The target was the J domain-containing protein of the Acinetobacter calcoaceticus/baumannii complex.

Target sequence: MNTFINYYEILHVSQDAPVEIIRLAYKGLAQKYHPDRYQGNDANEKMQLINEALEVLTNENKRKDFDLKWLCCTKRDCSKFCVST

Starting antibody Fv, numbered sequentially along each chain: VH: DVQLQESGPSLVKPSQTLSLTCSVTGDSITSNAWSWIRKFPGNRLEYMGFVNKDGSVTYNPSLKSRISITRDTSKNQYYLDLNSVTTEDTATYYCANSGGTYWGQGTLVTVSA VL: DIVLTQSPATLSVTPGNSVSLSCRASQSVLLQLHWYQQKSHESPRLLIKYVDILESGIPSRFSGSGSGTDFTLSINSVETEDFGMYFCQQIFKFPYTFGGGTKLEIK

Modelled complex:
Amino acid sequence: MNTFINYYEILHVSQDAPVEIIRLAYKGLAQKYHPDRYQGNDANEKMQLINEALEVLTNENKRKDFDLKWLCCTKRDCSKFCVST
Amino acid sequence: DVQLQESGPSLVKPSQTLSLTCSVTGDSITSNAWSWIRKFPGNRLEYMGFVNKDGSVTYNPSLKSRISITRDTSKNQYYLDLNSVTTEDTATYYCANSGGTYWGQGTLVTVSA
Amino acid sequence: DIVLTQSPATLSVTPGNSVSLSCRASQSVLLQLHWYQQKSHESPRLLIKYVDILESGIPSRFSGSGSGTDFTLSINSVETEDFGMYFCQQIFKFPYTFGGGTKLEIK
Repeated sequence: MNTFINYYEILHVSQDAPVEIIRLAYKGLAQKYHPDRYQGNDANEKMQLINEALEVLTNENKRKDFDLKWLCCTKRDCSKFCVST
Repeated sequence: DVQLQESGPSLVKPSQTLSLTCSVTGDSITSNAWSWIRKFPGNRLEYMGFVNKDGSVTYNPSLKSRISITRDTSKNQYYLDLNSVTTEDTATYYCANSGGTYWGQGTLVTVSA
Repeated sequence: DIVLTQSPATLSVTPGNSVSLSCRASQSVLLQLHWYQQKSHESPRLLIKYVDILESGIPSRFSGSGSGTDFTLSINSVETEDFGMYFCQQIFKFPYTFGGGTKLEIK
């Protein structure tokens, strides 16, 4: 079971995106998937994922921790590191 | 351009049902989510609920046993019914799209014996 | 329900001066905060969405900032048409509550 969620993919931004681009991507997706505009059965799930992505990627420490996991999971098999919380 | 207009009685007696209509022009009622918002004396705003594009409704829990929001796509209108009103329901009632870009002019409804 | 506390309740300003209005949320709303203006006998007017995105037709002297729980609406060089009530609204968690408002009035 894959426990790693790639927040850069959730927000459709690159790993080296500046925080202001991350915030901009979040606002666009939040407007698109807000329950008062989006009819899909997965509205809450989509909103939850983009909210999580914002909280991690706009916090300096959380982003650094996430980037270590991202690098491990995307460049080498570091399964022990990638599954740690 | 999209325009919203509230209509209905300005005076309602306690224990009765407050019924309002919002007429929408310039857009199809199925193209947006539409809300009811009220402003009490003293400038307190309350989001009452909305009807989504698919017709599903979401109500403020503080009102859930008393509120009903419906729509008629053939008339391009949506409606508010608020049951068992008291003088505390006296407010200016607005219809608006859920994004807040379009508002009606507002209608003052007074609940008084 | 998420409580939005606006301060000050009333802000007196001489036209030409700049002001900042505060909105604080009882819990994080991330970036899901809007600002409205309401003049006497008018409907609310959306000014700013998602903290800092100016609505079409809103003068550039309006700006917004903040995230999480602390938000600010700034008006650079207040004009006479800016006097009225200002409300913040969170759209993070239903019901989408409003702040109690700040009245901007001429000094």

Every structure and outcome here was computed, and none was measured.

## Variant 1

Heavy-chain N52→W with light-chain I91→Q was far superior to the starting design by the score. N52 had hydrogen-bonded to the backbone of target P35, whereas tryptophan lay against P35 and A43, a natural pairing of indole with nonpolar surfaces. Q91, in place of isoleucine's packing and backbone bond, hydrogen-bonded to target H34. Heavy-chain A33, K53 and N97 also gained hydrogen bonds to target D36, suggesting a better fit around that loop. The pair, whose separate effects were unresolved, became the current lead.

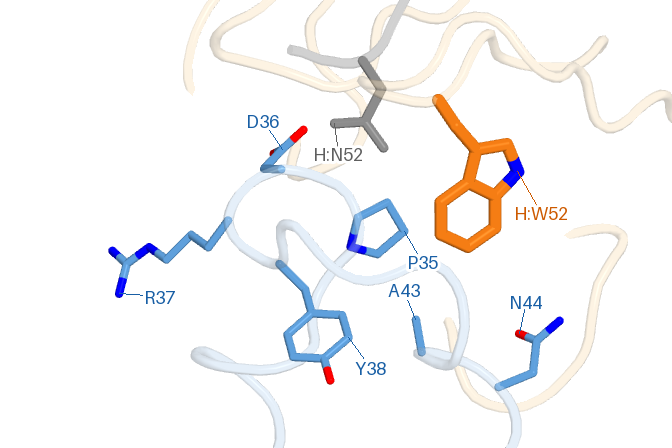
Heavy-chain N52→W near target P35, D36 and A43, with the old side chain gray, the new one orange and target residues blue. Each close-up shows one of several predicted models, with close polar atoms joined by dashes; the discussion ignores those that don't recur across predictions.

## Variant 2

Heavy-chain N97→E and light-chain F92→A gave a far inferior score. N97 had hydrogen-bonded to target D36, and F92 had rested on target N51. No reliable pose emerged, but placing one carboxylate beside another was a plausible liability. Neither substitution was kept.

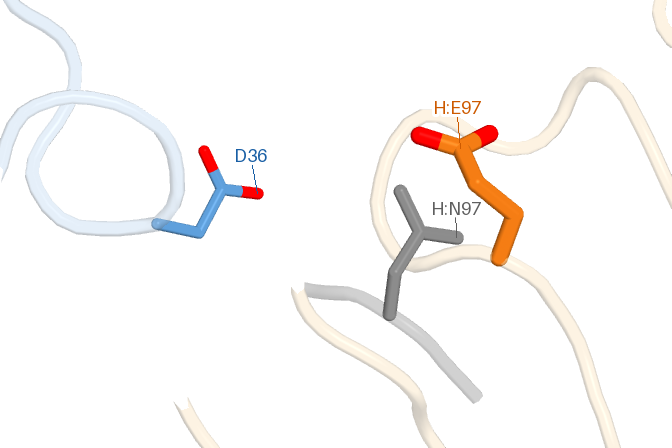
Heavy-chain N97→E with target D36.

## Variant 3

Light-chain F92→Q alone scored on a par with the current lead, which stayed in place. Glutamine only grazed target Y26 and N51, so the phenyl ring's packing on N51 appeared dispensable.

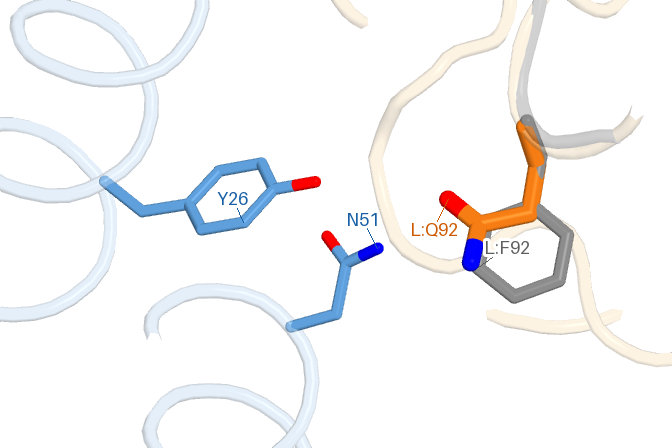
Light-chain F92→Q with target Y26 and N51.

## Variant 4

Heavy-chain N32→Y and D54→N, together with light-chain F92→Q, proved superior by the score. In CDR-H1, the larger tyrosine turned a marginal contact with target D36 into packing. N54 hydrogen-bonded to target N41, which aspartate had only skimmed, although heavy-chain K53 lost its bond to the D36 backbone. Q92 again made little contact and had been neutral alone, so the gain probably came from one or both heavy-chain changes. All three entered the current lead.

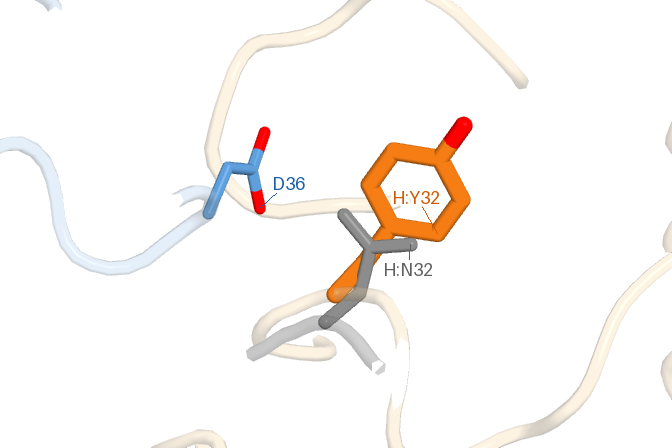
Heavy-chain N32→Y with target D36.

## Variant 5

Heavy-chain Y32→M and G99→V with light-chain L30→F left the score essentially unchanged. M32 still leaned on target D36, and F30 covered target N51 and L54 as leucine had. V99 packed against target H34 and D36, but the backbone bonds from heavy-chain positions 98 and 99 to D36 disappeared. Light-chain D52 meanwhile gained a salt bridge to target R23, and light-chain Q92 a hydrogen bond to N51. Gains and losses may have cancelled, and the current lead stood.

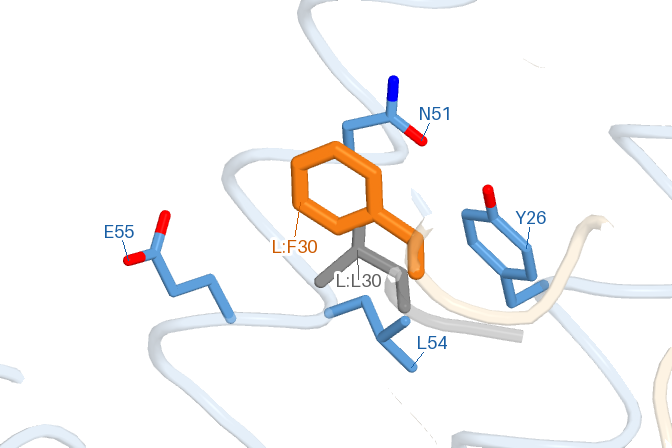
Light-chain L30→F with target Y26, N51, L54 and E55.

## Variant 6

The combination of heavy-chain Y32→S with light-chain Y50→I and Q91→N was far inferior by the score, and was dropped. Y32 had covered target D36, Y50 had spanned helical target residues K27, A30 and Q31, and Q91 had bonded to target H34. Each replacement was smaller and might have fallen short of its partners, though the pose was too uncertain to tell.

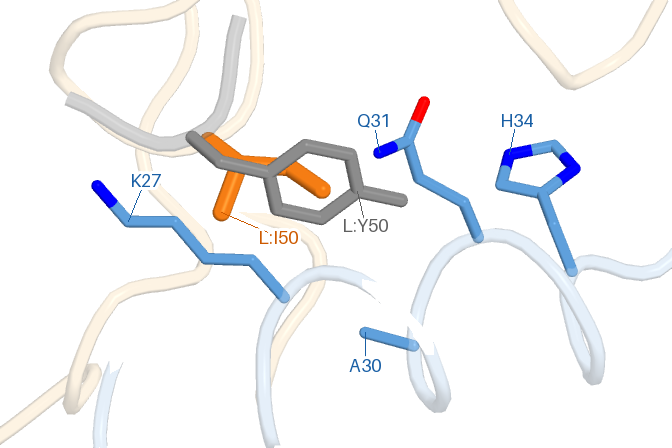
Light-chain Y50→I with target K27, A30, Q31 and H34.

## Variant 7

Light-chain L30→Y, on its own, earned a superior score and became the current lead. Tyrosine in CDR-L1 kept leucine's contacts with target N51 and L54, and its ring and hydroxyl plausibly suited this partly polar surface. The new interactions lay elsewhere in the light chain: D52 formed a salt bridge with target R23, the backbone of framework G66 bonded to the same arginine, and Q92 bonded to N51. The benefit may have been indirect, although two of these bonds had also appeared in variant 5 without a net gain.

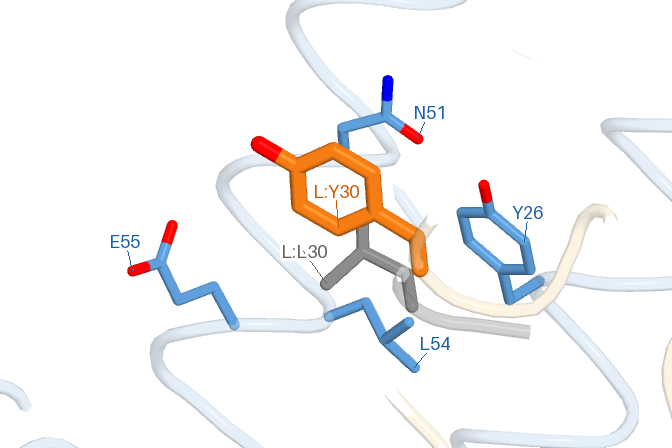
Light-chain L30→Y with target Y26, N51, L54 and E55.

## Variant 8

With heavy-chain Y32→N and A33→S and light-chain Q91→I, the score was far inferior. N32 scarcely reached target D36. S33 rested on D36 but lacked alanine's backbone bond to it and its contact with target P35, while I91 touched target H34 without hydrogen bonding. Heavy-chain N97 and S98 also lost their bonds to D36. The polar network around this loop had thinned, a likely cause of the decline, and the variant was discarded.

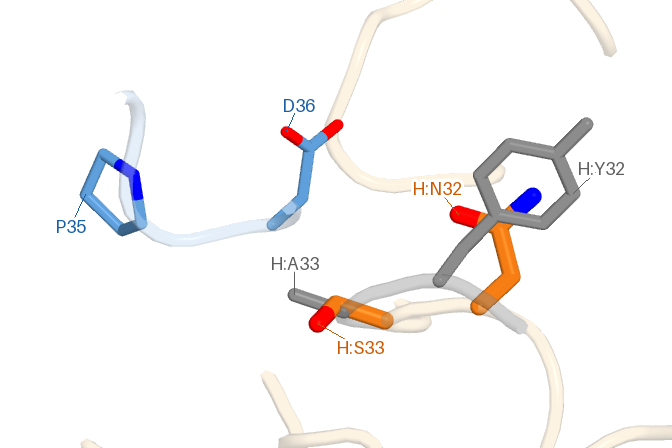
Heavy-chain A33→S and Y32→N with target P35 and D36.

## Variant 9

Heavy-chain Y32→D and A33→S, joined by light-chain Q92→F, were far inferior by the score and were not retained. No dependable pose was found. Aspartate could have repelled target D36 where tyrosine had packed, serine might have disturbed alanine's fit against target P35, and phenylalanine could not supply glutamine's side-chain hydrogen bond to target N51.

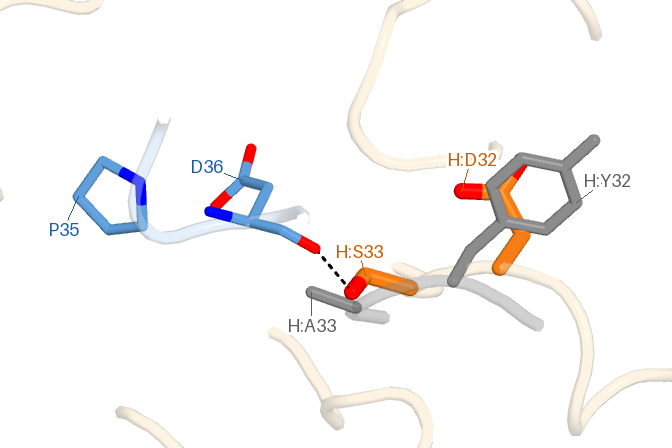
Heavy-chain A33→S and Y32→D with target P35 and D36.

## Variant 10

Heavy-chain N54→Y and S98→T plus light-chain Y30→W scored as inferior to the current lead, which remained. Y54 exchanged packing on target Q39 for glancing contacts along Y38 to N41. T98 kept the backbone bond to target D36 and added contact with H34 and P35. W30 still covered target N51 and L54 and bonded to the N51 backbone, but light-chain Q32 lost its bond to target Y26. The added bulk perhaps cost more in fit than it returned.

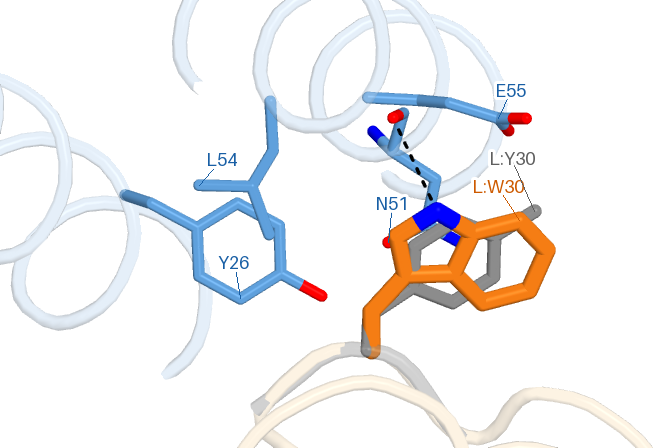
Light-chain Y30→W with target Y26, N51, L54 and E55.

## Variant 11

A far inferior score followed heavy-chain F50→Y and S98→L with light-chain L31→I, and none was carried forward. F50 had lain against target P35, the S98 backbone had bonded to target D36, and L31 had nestled among target R23, Y26, K27 and L54. Extra bulk or altered branching might have crowded these sites, but without a credible pose the cause remained open.

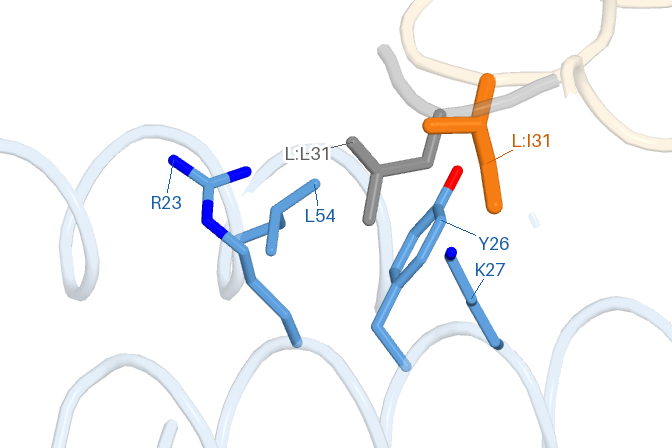
Light-chain L31→I with target R23, Y26, K27 and L54.

## Variant 12

Light-chain D52→G alone was far inferior by the score and was rejected. The CDR-L2 aspartate had formed salt bridges with target R23 and K27, which project one turn apart from a helix. Glycine merely brushed K27, and a new backbone bond from light-chain Y50 to that lysine did not compensate. This isolated substitution pointed to charge pairing as a major contributor to predicted binding.

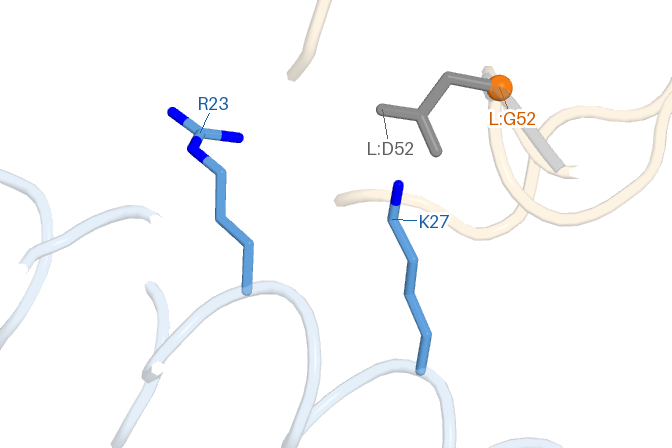
Light-chain D52→G with target R23 and K27.

## Variant 13

Heavy-chain N97→Y and G99→D, combined with light-chain L31→F, came out far inferior by the score and were set aside. The complex could not be modelled with confidence. N97 and the G99 backbone had both bonded to target D36, where a large ring and another negative charge were probably unwelcome. Phenylalanine may also have overfilled leucine's site beside target Y26 and L54.

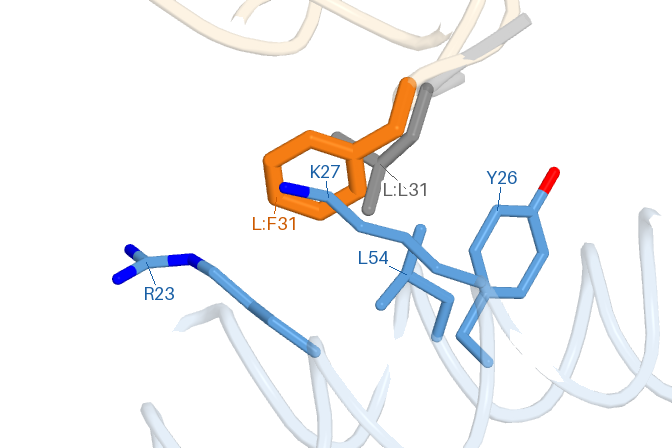
Light-chain L31→F with target R23, Y26, K27 and L54.

## Variant 14

For heavy-chain F50→M and K53→E with light-chain V51→E, the score was far inferior, leaving the current lead intact. M50 preserved contact with target P35, while position 53 moved from target R37 to Q39. Valine had hardly met target R23, but E51 formed salt bridges with both R23 and K27 as light-chain D52 lost its bridge to R23. The two acids may have competed, although the contacts did not readily explain so large a decline.

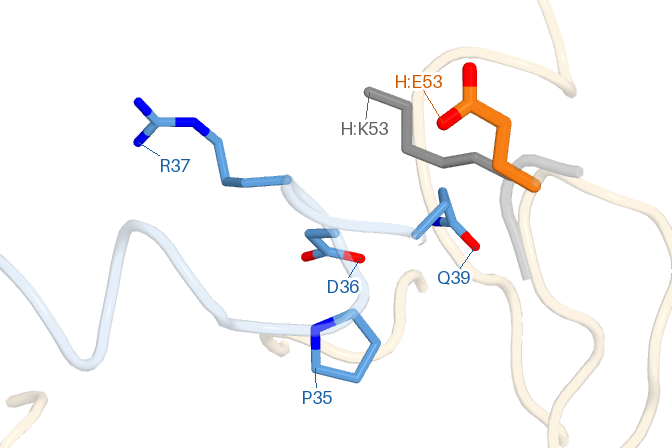
Heavy-chain K53→E with target P35, D36, R37 and Q39.

## Variant 15

Heavy-chain W52→R and S98→A with light-chain Y30→L roughly matched the current lead by the score and did not replace it. R52 found no lasting partner where tryptophan had covered target P35, and A98 kept the backbone bond to target D36. L30 still contacted target N51 and L54, but the light-chain D52 bridge to target R23 and Q92 bond to N51 vanished. Heavy-chain K53 gained a bond to the target R37 backbone. Why the losses cost so little was unclear, but W52 appeared replaceable in this setting.

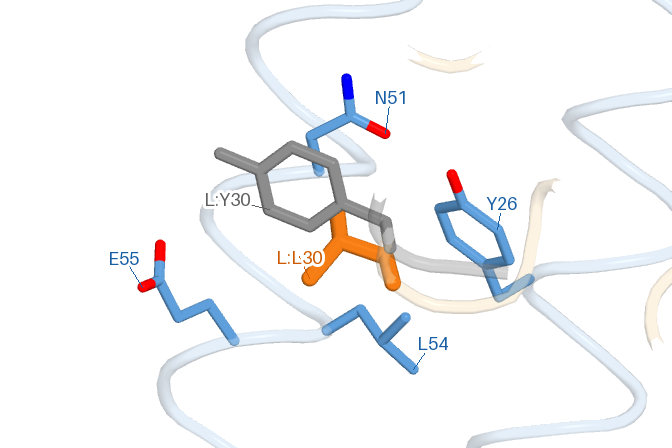
Light-chain Y30→L with target Y26, N51, L54 and E55.

## Variant 16

Light-chain L31→F and D52→Q were together far inferior by the score, and neither was adopted. Both original residues had engaged target R23 and K27. The pose was unreliable, but glutamine lacked the charge for salt bridges, consistent with variant 12, and phenylalanine may have added crowding.

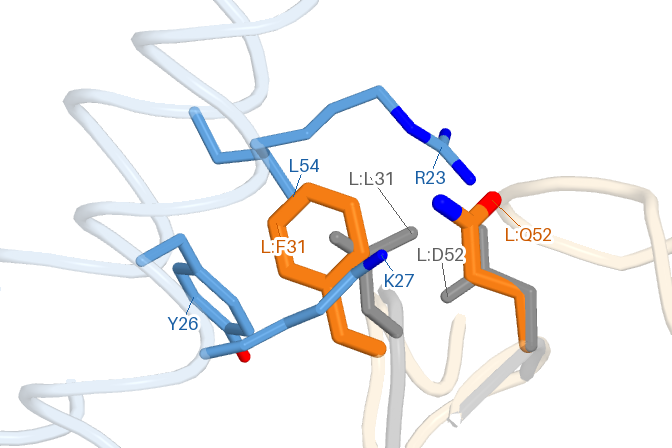
Light-chain L31→F and D52→Q, laid onto the earlier design's pose, with target R23, Y26, K27 and L54.

## Variant 17

Light-chain Q32→N, Y50→G and Q91→R produced a far inferior score and were not kept. N32 preserved the hydrogen bond to target Y26. Glycine, however, gave up tyrosine's coverage of target K27, A30 and Q31, leaving only a faint touch on K27. R91 lay against target H34 without glutamine's hydrogen bond, and heavy-chain Y32 lost its packing on target D36. The changes at positions 50 and 91 were the likelier causes.

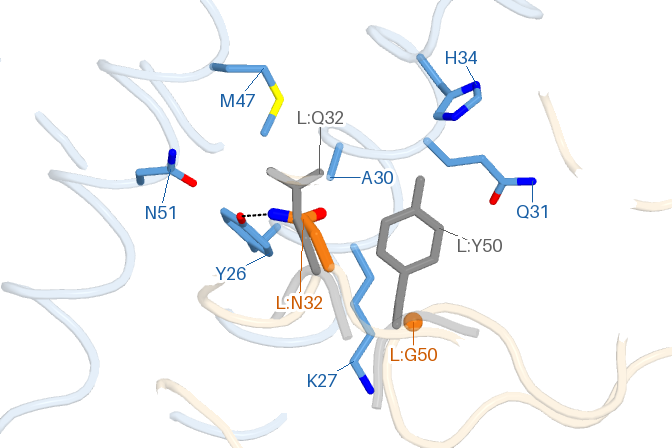
Light-chain Q32→N and Y50→G with target Y26, K27, A30, Q31 and H34.

## The resulting design

Variant 7 was the best overall, far superior to the start by the score and with a confidently predicted interface. It carried heavy-chain N32→Y, N52→W and D54→N, and light-chain L30→Y, I91→Q and F92→Q.

Final sequence: VH: DVQLQESGPSLVKPSQTLSLTCSVTGDSITSYAWSWIRKFPGNRLEYMGFVWKNGSVTYNPSLKSRISITRDTSKNQYYLDLNSVTTEDTATYYCANSGGTYWGQGTLVTVSA VL: DIVLTQSPATLSVTPGNSVSLSCRASQSVYLQLHWYQQKSHESPRLLIKYVDILESGIPSRFSGSGSGTDFTLSINSVETEDFGMYFCQQQQKFPYTFGGGTKLEIK

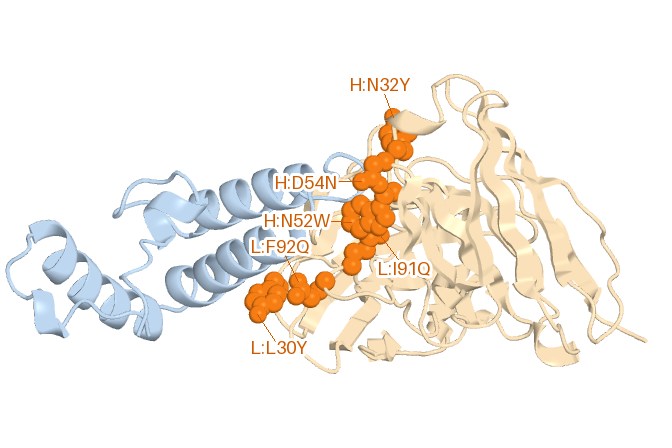
The whole final complex, with the target pale blue, the binder pale orange and side chains that differ from the start as orange spheres.

## What the target favored

On the target's helices, the predictions favored an acid at light-chain 52 facing R23 and K27, and tyrosine at light-chain 30 over N51 and L54. These two preferences rested on single substitutions. Combined changes also suggested keeping light-chain L31 beside target Y26 and L54, light-chain Y50 across target K27 to Q31, and a light-chain amide at 32 bonding to target Y26.

At the target's H34–D36 loop, the predictions favored neutral hydrogen-bonding partners: light-chain Q91 for H34, and heavy-chain N97 with the backbones of heavy-chain 33, 98 and 99 for D36. A sizeable uncharged side chain at heavy-chain 32 covered D36, while heavy-chain A33, F50 and the replaceable W52 gave P35 nonpolar contacts.

The clearest change to avoid was removing the light-chain D52 charge. Acids near target D36, smaller residues at light-chain 50, and replacements of light-chain L31 or Q91 were also disfavored, though only ever tested alongside other substitutions.